Q: The target is a putative quinol monooxygenase from Gammaproteobacteria: MSEINVIATLHVVEYAKSEVKAQMKKLVTLSRAEAGCLRYDFYQIDTVGLPGIKNTGGDFTVIESWKNSNALKSHSESDHFTAFISHFSDAEMEITLQIIEKV

The starting nanobody, numbered sequentially along its chain, is: EVQLVESGGGVVQPGGSLRLSCAASGSISSLYNGAWYRQAPGKQRELVALIGPSGRIHSADSVKGRFTISRVNAKDTVYLQMNSLRPEDTALYYCYMFEFGYFRIRTYWGQGTLVTVSS

Co-folded model of the target and the binder:
Amino acid sequence: MSEINVIATLHVVEYAKSEVKAQMKKLVTLSRAEAGCLRYDFYQIDTVGLPGIKNTGGDFTVIESWKNSNALKSHSESDHFTAFISHFSDAEMEITLQIIEKV
Amino acid sequence: EVQLVESGGGVVQPGGSLRLSCAASGSISSLYNGAWYRQAPGKQRELVALIGPSGRIHSADSVKGRFTISRVNAKDTVYLQMNSLRPEDTALYYCYMFEFGYFRIRTYWGQGTLVTVSS
């Protein structure tokens, strides 16, 4: 089975950003320890950017790589993933997902 | 649109049993994840058990061997069988579900059902 790559984009209200960072630190550590996790990297979207390049479309990004679809499924069913998403209301944080392939 | 309806709470003596039920009303994907949380007065909400669409289960150490989470996909319903109940299990129990939609993760909370364990 082919490697699965995911981009998760988080839209977070201002007052919740500090807590999202704190909780994501725990999620990153536990996710990287999962069997089949090849990459789990958390980024803040850079609002300063470069001249002529406008960053839009979210506040944070997680870039993930998984050995196969079963590894990703296990992640989505994990207690640490569930703990992260249940910590915030839909009004505080919205997560969008893209499944991507290397070409 | 999706609403979670909990039932099955009540008052029982120590050592007793209860079965909690949480049904999703509305349109939810059959690939949802389900969980039970609880919150005792003055304490933080804590995960009790969760069950994924694959049937993978996780339970808190404090309830292992006593509580069993299960699901019936045809009814979009998650159950928590609670055996050997103790006074420290007294709490408001909340159903939680989430699903991966077309564009985002969607999450849902029930309003809670009270479990009281007292002699």
């Amino acid at each position: 089975m082919s490697e699965i790559n995911v981009i998760a984009t988080l839209h977070v209200v201002e007052y919740a950003k500090s807590e999202v960072k704190a909780q994501m630190k725990k999620l990153v550590t536990l996710s990287r320890a999962e069997a089949g996790c090849l990459r789990y990297d958390f980024y803040q979207i850079d609002t300063v950017g470069l001249p002529g390049i406008k960053n839009t479309g979210g506040d944070f990004t997680v870039i993930e790589s998984w050995k196969n679809s079963n590894a990703l499924k296990s992640h989505s069913e994990s207690d640490h993933f569930t703990a992260f998403i249940s910590h915030f209301s839909d009004a505080e944080m919205e997560i969008t997902l893209q499944i991507i392939e290397k070409v | 649109e999706v609403q979670l309806v909990e039932s099955g709470g009540g008052v029982v003596q120590p050592g007793g049993s209860l079965r909690l039920s949480c049904a999703a009303s509305g349109s939810i994907s059959s690939l949802y994840n389900g969980a039970w949380y609880r919150q005792a007065p003055g304490k933080q909400r804590e995960l009790v058990a969760l069950i994924g669409p694959s049937g993978r289960i996780h339970s808190a150490d404090s309830v292992k061997g006593r509580f069993t989470i299960s699901r019936v996909n045809a009814k979009d319903t998650v159950y928590l069988q609670m055996n050997s109940l103790r006074p420290e299990d007294t709490a408001l129990y909340y159903c939680y579900m989430f699903e991966f939609g077309y564009f985002r993760i969607r999450t849902y909370w029930g309003q809670g059902t009270l479990v009281t364990v007292s002699s």

A: Every structure and binding effect discussed here is computed, not measured.

Q: If F103Y is the only change to the starting binder, does binding remain the same?

A: Yes, predicted binding is about the same. F103, in CDR3, only grazes the target's I95, T96 and L97. Tyrosine gains a backbone-to-backbone hydrogen bond with L97, while the binder's R56 loses one to the backbone of target S74. These may offset each other, and the starting sequence remains the working design.

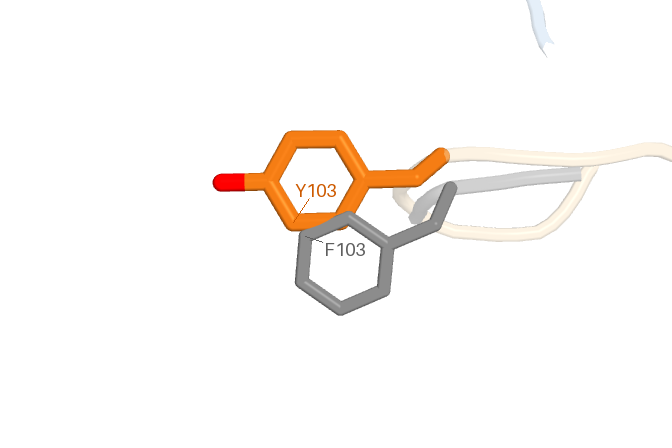
F103Y is shown with the old side chain gray and the new one orange; target residues, blue in close-ups, are too distant to appear here. These views use one predicted model apiece and draw its polar contacts as dashes; some don't hold up in repeat predictions, and the text doesn't count them.

Q: How would you classify the effect of Y96K on affinity: enhancing, neutral or detrimental?

A: Strongly detrimental, by prediction. Y96 in CDR3 rests against the target's helical residues T82, I85 and S86. The lysine variant cannot be placed reliably, so its contacts are unknown, but a flexible, charged chain is probably a poor substitute for a broad ring.

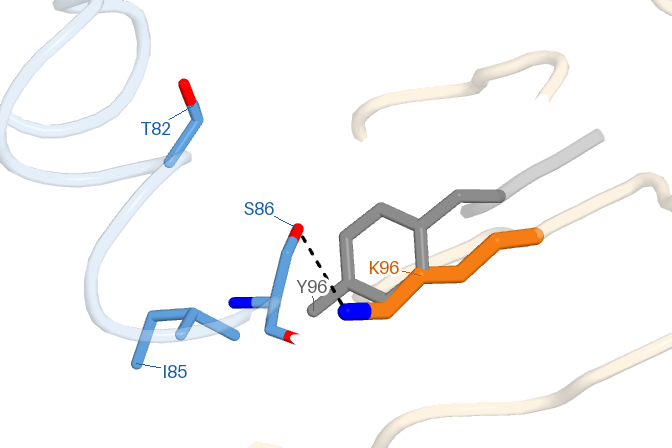
Y96K is shown with target residues T82, I85 and S86.

Q: My colleague thinks I105Y binds more poorly than the working design. Is that true?

A: Yes, it is predicted to bind far more poorly. I105 in CDR3 pairs its backbone with the target strand at I95, and its side chain lies against I95 and L97. Tyrosine yields no dependable pose, perhaps because it is too large for this hydrophobic spot.

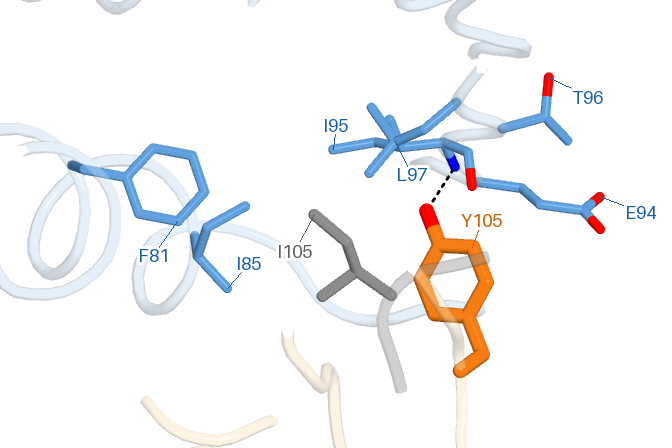
I105Y is shown with target residues including F81, I85, I95 and L97.

Q: Does S54T make the binder stickier?

A: No, it is modelled as less sticky. S54 in CDR2 hydrogen-bonds to target E77 through both backbone and side chain, whereas threonine hardly reaches it. The hydroxyl is still there, so the added methyl may spoil the bonding geometry.

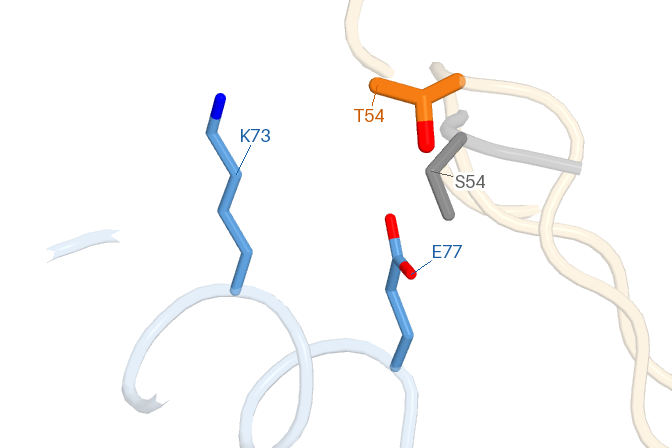
S54T is shown with target residues K73 and E77.

Q: With N33H as the only difference, would binding stay the same?

A: Yes, about the same in the prediction. N33 in CDR1 just brushes the target's S76 and E77. Histidine lies against both and hydrogen-bonds to the S76 backbone, yet these extra contacts bring no clear benefit, and the mutation is not kept.

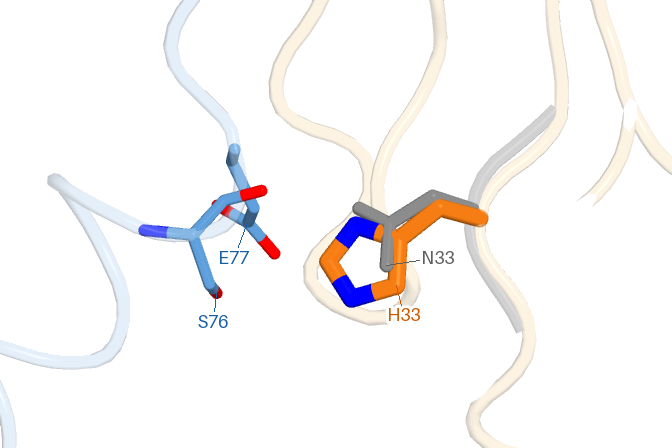
N33H is shown with target residues S76 and E77.

Q: Is N33D enhancing, neutral or detrimental?

A: Detrimental, with a large predicted loss. The light contact with target S76 and E77 gives way to a complex too uncertain to interpret. Aspartate is about the size of asparagine, so repulsion from the negatively charged E77 is a plausible cause.

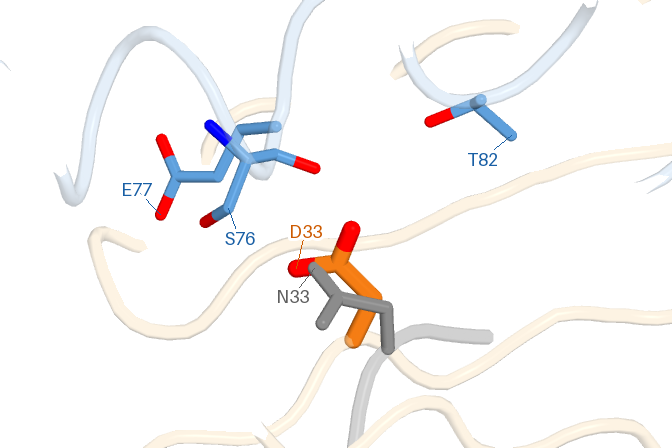
N33D is shown with target residues S76, E77 and T82.

Q: My colleague expects Y96S to weaken binding. Do you agree?

A: Yes, computed binding is far weaker. Serine gives no trustworthy pose and is probably too small to cover target T82, I85 and S86 as tyrosine does. Taken with the lysine result, this suggests that the ring matters and a hydroxyl alone is not enough.

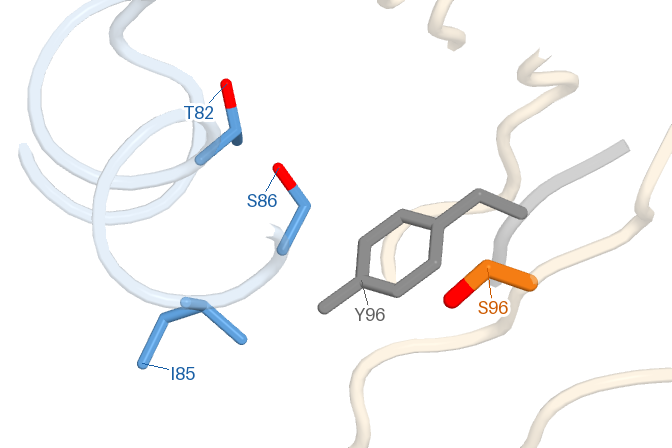
Y96S is shown with target residues T82, I85 and S86.

Q: Is the binder stickier with S54A?

A: No, less sticky, by prediction. Alanine loses both of serine's hydrogen bonds to target E77 and only skims K73 and E77. The binder's R56 also stops resting on E77, so nothing appears to compensate.

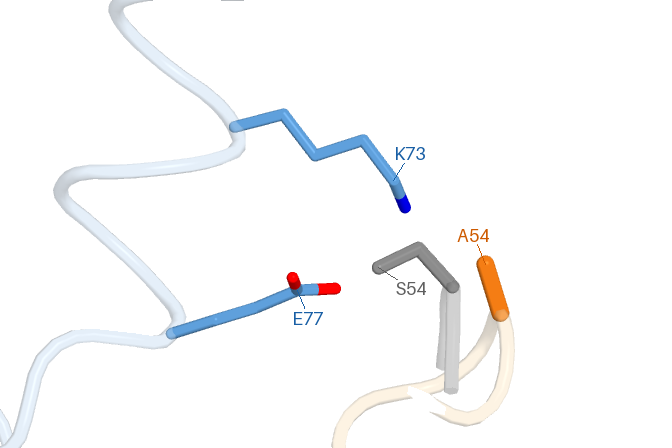
S54A is shown with target residues K73 and E77.

Q: If S54Y is the sole change, is binding unchanged?

A: No, predicted binding increases, and S54Y enters the working design. Tyrosine keeps the backbone hydrogen bond to target E77 and lies against K73 and E77, whose side chains offer a ring some hydrocarbon surface below their charged tips. The binder also gains hydrogen bonds from N33 to the target's S76 backbone, and from G55 and R56 to E77. These gains seem to outweigh the loss of R56's bond to the backbone of target S74 and of some packing by binder Y96 and W109.

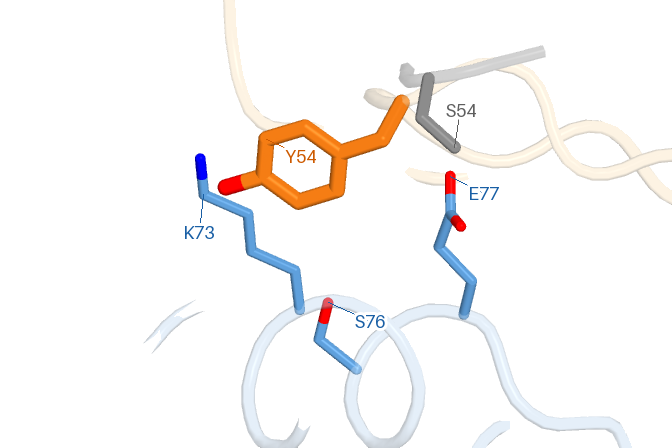
S54Y is shown with target residues K73, S76 and E77.

Q: How would you classify Y54E?

A: As strongly detrimental to predicted affinity. Glutamate forms a salt bridge with target K73 but gives up tyrosine's contacts with E77, and the hydrogen bonds just gained by binder N33, G55 and R56 disappear. Placing an acid beside E77 probably costs more than the salt bridge returns.

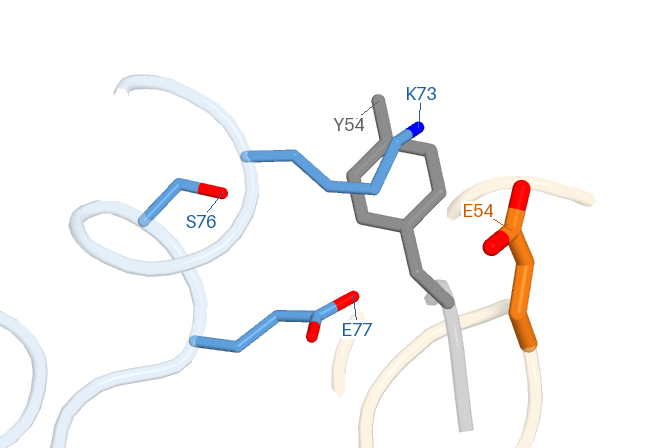
Y54E is shown with target residues K73, S76 and E77.

Q: Is it true, as my colleague suspects, that G52N binds more poorly?

A: Yes, far more poorly in the prediction. G52 in CDR2 sits just within reach of target E77, and the asparagine variant has no reliable placement. There may be no room for a side chain, or the loop may need glycine's backbone freedom.

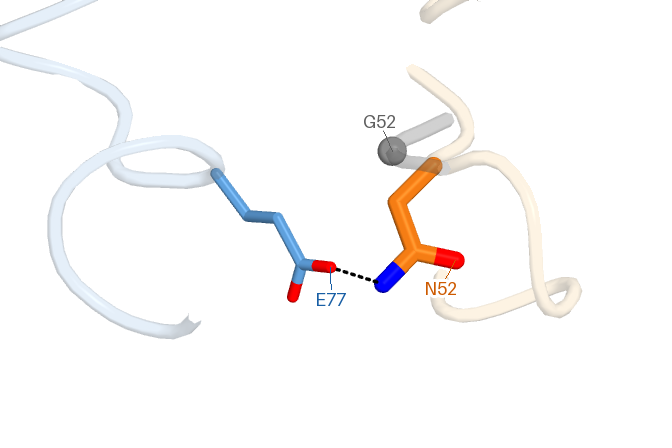
G52N is shown with target residue E77.

Q: Does F103T make the binder stickier?

A: Yes, it is predicted to be stickier, and it joins S54Y in the working design. Phenylalanine only grazes the target strand from I95 to L97, and threonine only grazes T96, while binder I105 loses its packing against target F81. The contacts do not explain the gain.

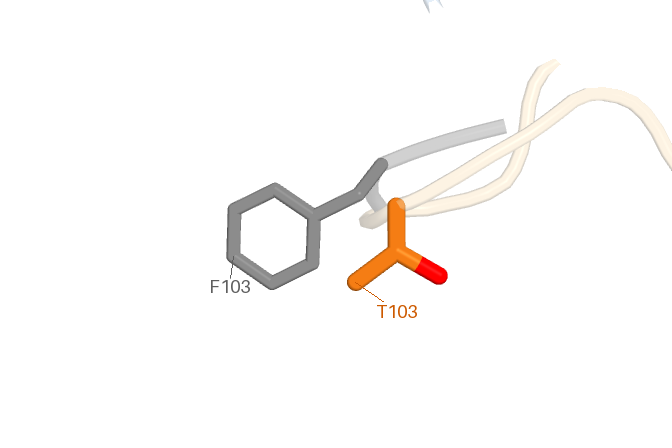
F103T is shown with no target residue near enough to draw.

Q: Would binding hold steady with Y54G alone?

A: No, computed binding falls sharply. Glycine loses the packing against target K73 and E77 and the backbone bond to E77, and binder N33, G55 and R56 each lose a hydrogen bond. New packing by binder Y37, L50 and Y96 does not make up for this. The ring may help hold its neighbors in place.

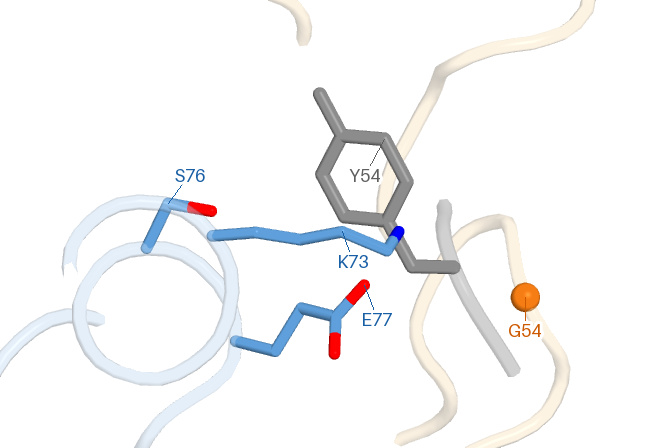
Y54G is shown with target residues K73, S76 and E77.

Q: Is I105G enhancing, neutral or detrimental?

A: Highly detrimental, as modelled. In the working design, I105 nestles against target I85, I95 and L97 and pairs with the I95 backbone. Glycine leaves no credible pose. Since tyrosine also fares badly, the site seems to need a medium-sized hydrophobic side chain.

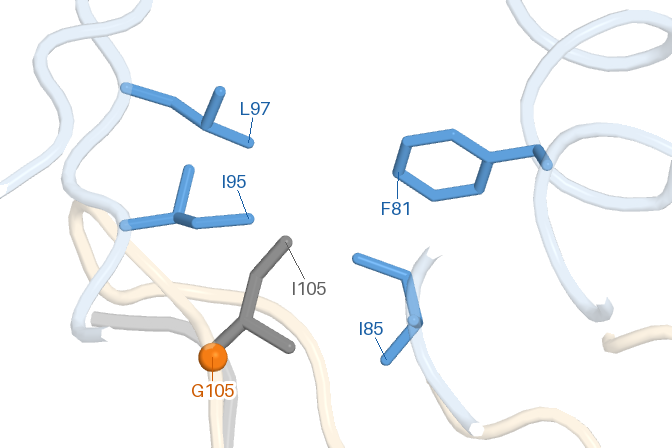
I105G is laid onto the earlier design's pose, with target residues F81, I85, I95 and L97.

Q: My colleague thinks T107G weakens binding. What is your view?

A: The prediction agrees: binding is weaker. T107 in CDR3 touches the target's loop residue D90 and hydrogen-bonds to it through both backbone and side chain. Glycine keeps only the backbone bond. Elsewhere the binder gains some packing, but its R56 and Y96 each lose a hydrogen bond. The hydroxyl probably serves as a useful donor to the aspartate.

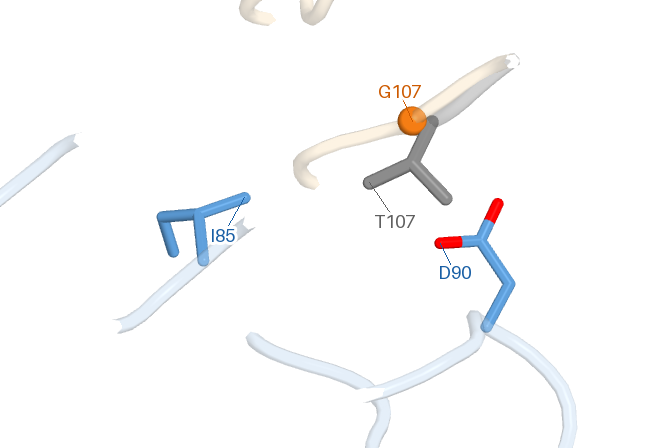
T107G is shown with target residues I85 and D90.

Q: Does N33H make the current working design stickier?

A: No, this time it is predicted to be less sticky. Since S54Y, binder N33 has a hydrogen bond to the target's S76 backbone. Histidine trades that for packing against E77, and binder H58 loses a hydrogen bond to target D79. A once neutral mutation now carries a cost, apparently because asparagine has acquired a role.

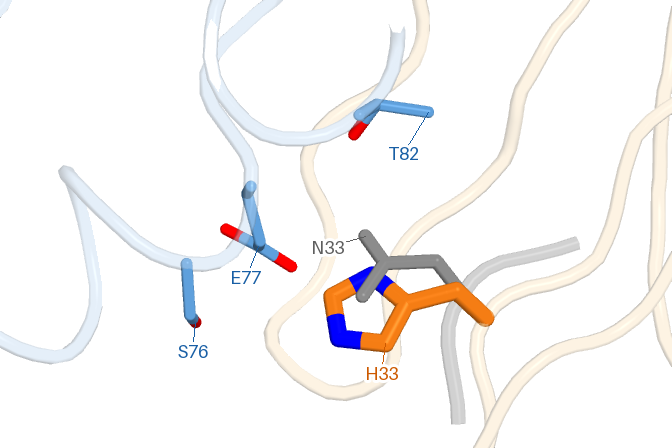
N33H is shown with target residues S76, E77 and T82.

Q: If F100R is the only difference, does binding remain the same?

A: No, it is expected to decrease. F100 in CDR3 sits against target S76, F81 and L97. With arginine the binder adopts a different pose, where the new side chain touches target I85 and hydrogen-bonds to the backbones of I85, S89 and M93. Those bonds apparently cannot replace a ring on a largely hydrophobic patch.

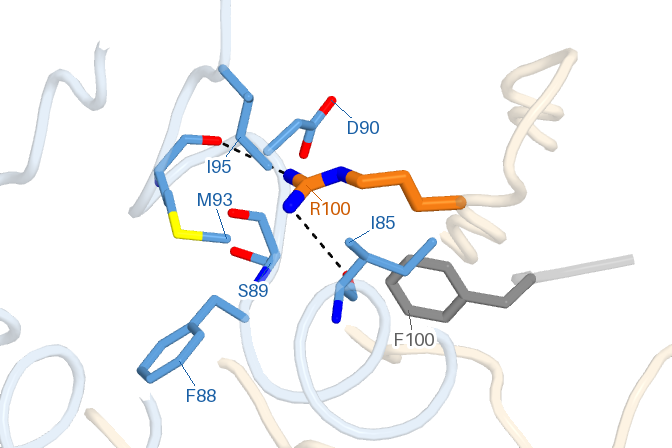
F100R is shown with the old binder laid onto the new pose, near target residues including I85, S89 and M93.

Q: How would you classify the effect of R56Y?

A: Enhancing, by prediction, so it is kept. R56 in CDR2 touches and hydrogen-bonds to target E77 and forms a salt bridge with D79. Tyrosine lies against both and hydrogen-bonds to D79. Binder N33 swaps its bond to target S76 for packing against E77, while binder P53 and G55 lose contacts with E77. The ring's fit may outweigh the lost polar contacts, as exposed salt bridges often contribute little.

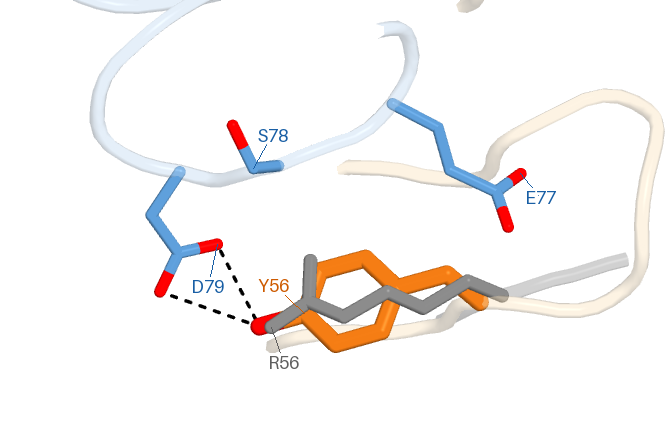
R56Y is shown with target residues E77, S78 and D79.

Q: Which design is best overall?

A: S54Y/R56Y/F103T, which has a confidently modelled interface and is predicted to bind far better than the start: EVQLVESGGGVVQPGGSLRLSCAASGSISSLYNGAWYRQAPGKQRELVALIGPYGYIHSADSVKGRFTISRVNAKDTVYLQMNSLRPEDTALYYCYMFEFGYTRIRTYWGQGTLVTVSS

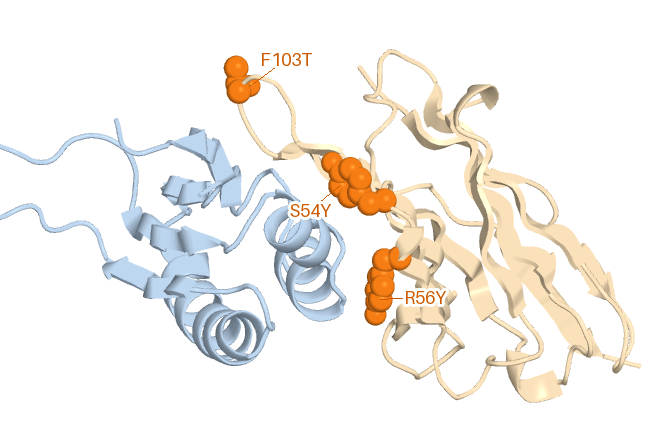
The final complex is shown with the target pale blue, the binder pale orange and the side chains of S54Y/R56Y/F103T as orange spheres.

Q: What does this target want from a binder?

A: The predictions favor a hydrophobic CDR3 core: Y96 against target S86, F100 against target F81 and L97, and a medium-sized I105 paired with the target strand at I95. Binder F98 covers target F81, T82 and I85, though no trial tests it. At the polar edge, they favor a hydrogen-bond donor such as T107 for target D90. Also untested are binder R104, which forms salt bridges with target D90 and E94, and the framework's Y37 and W109, which meet target S86.

In CDR2, the predictions favor tyrosines at 54 and 56, lying along the target's K73, E77 and D79. They also favor keeping the binder's G52 and, once Y54 is present, N33, with threonine at 103 for reasons that remain unclear. They argue against acids at binder positions 33 and 54 near target E77, against trading the rings at 96 and 100 for positive charges, and against stripping down the side chains at 54, 96, 105 or 107.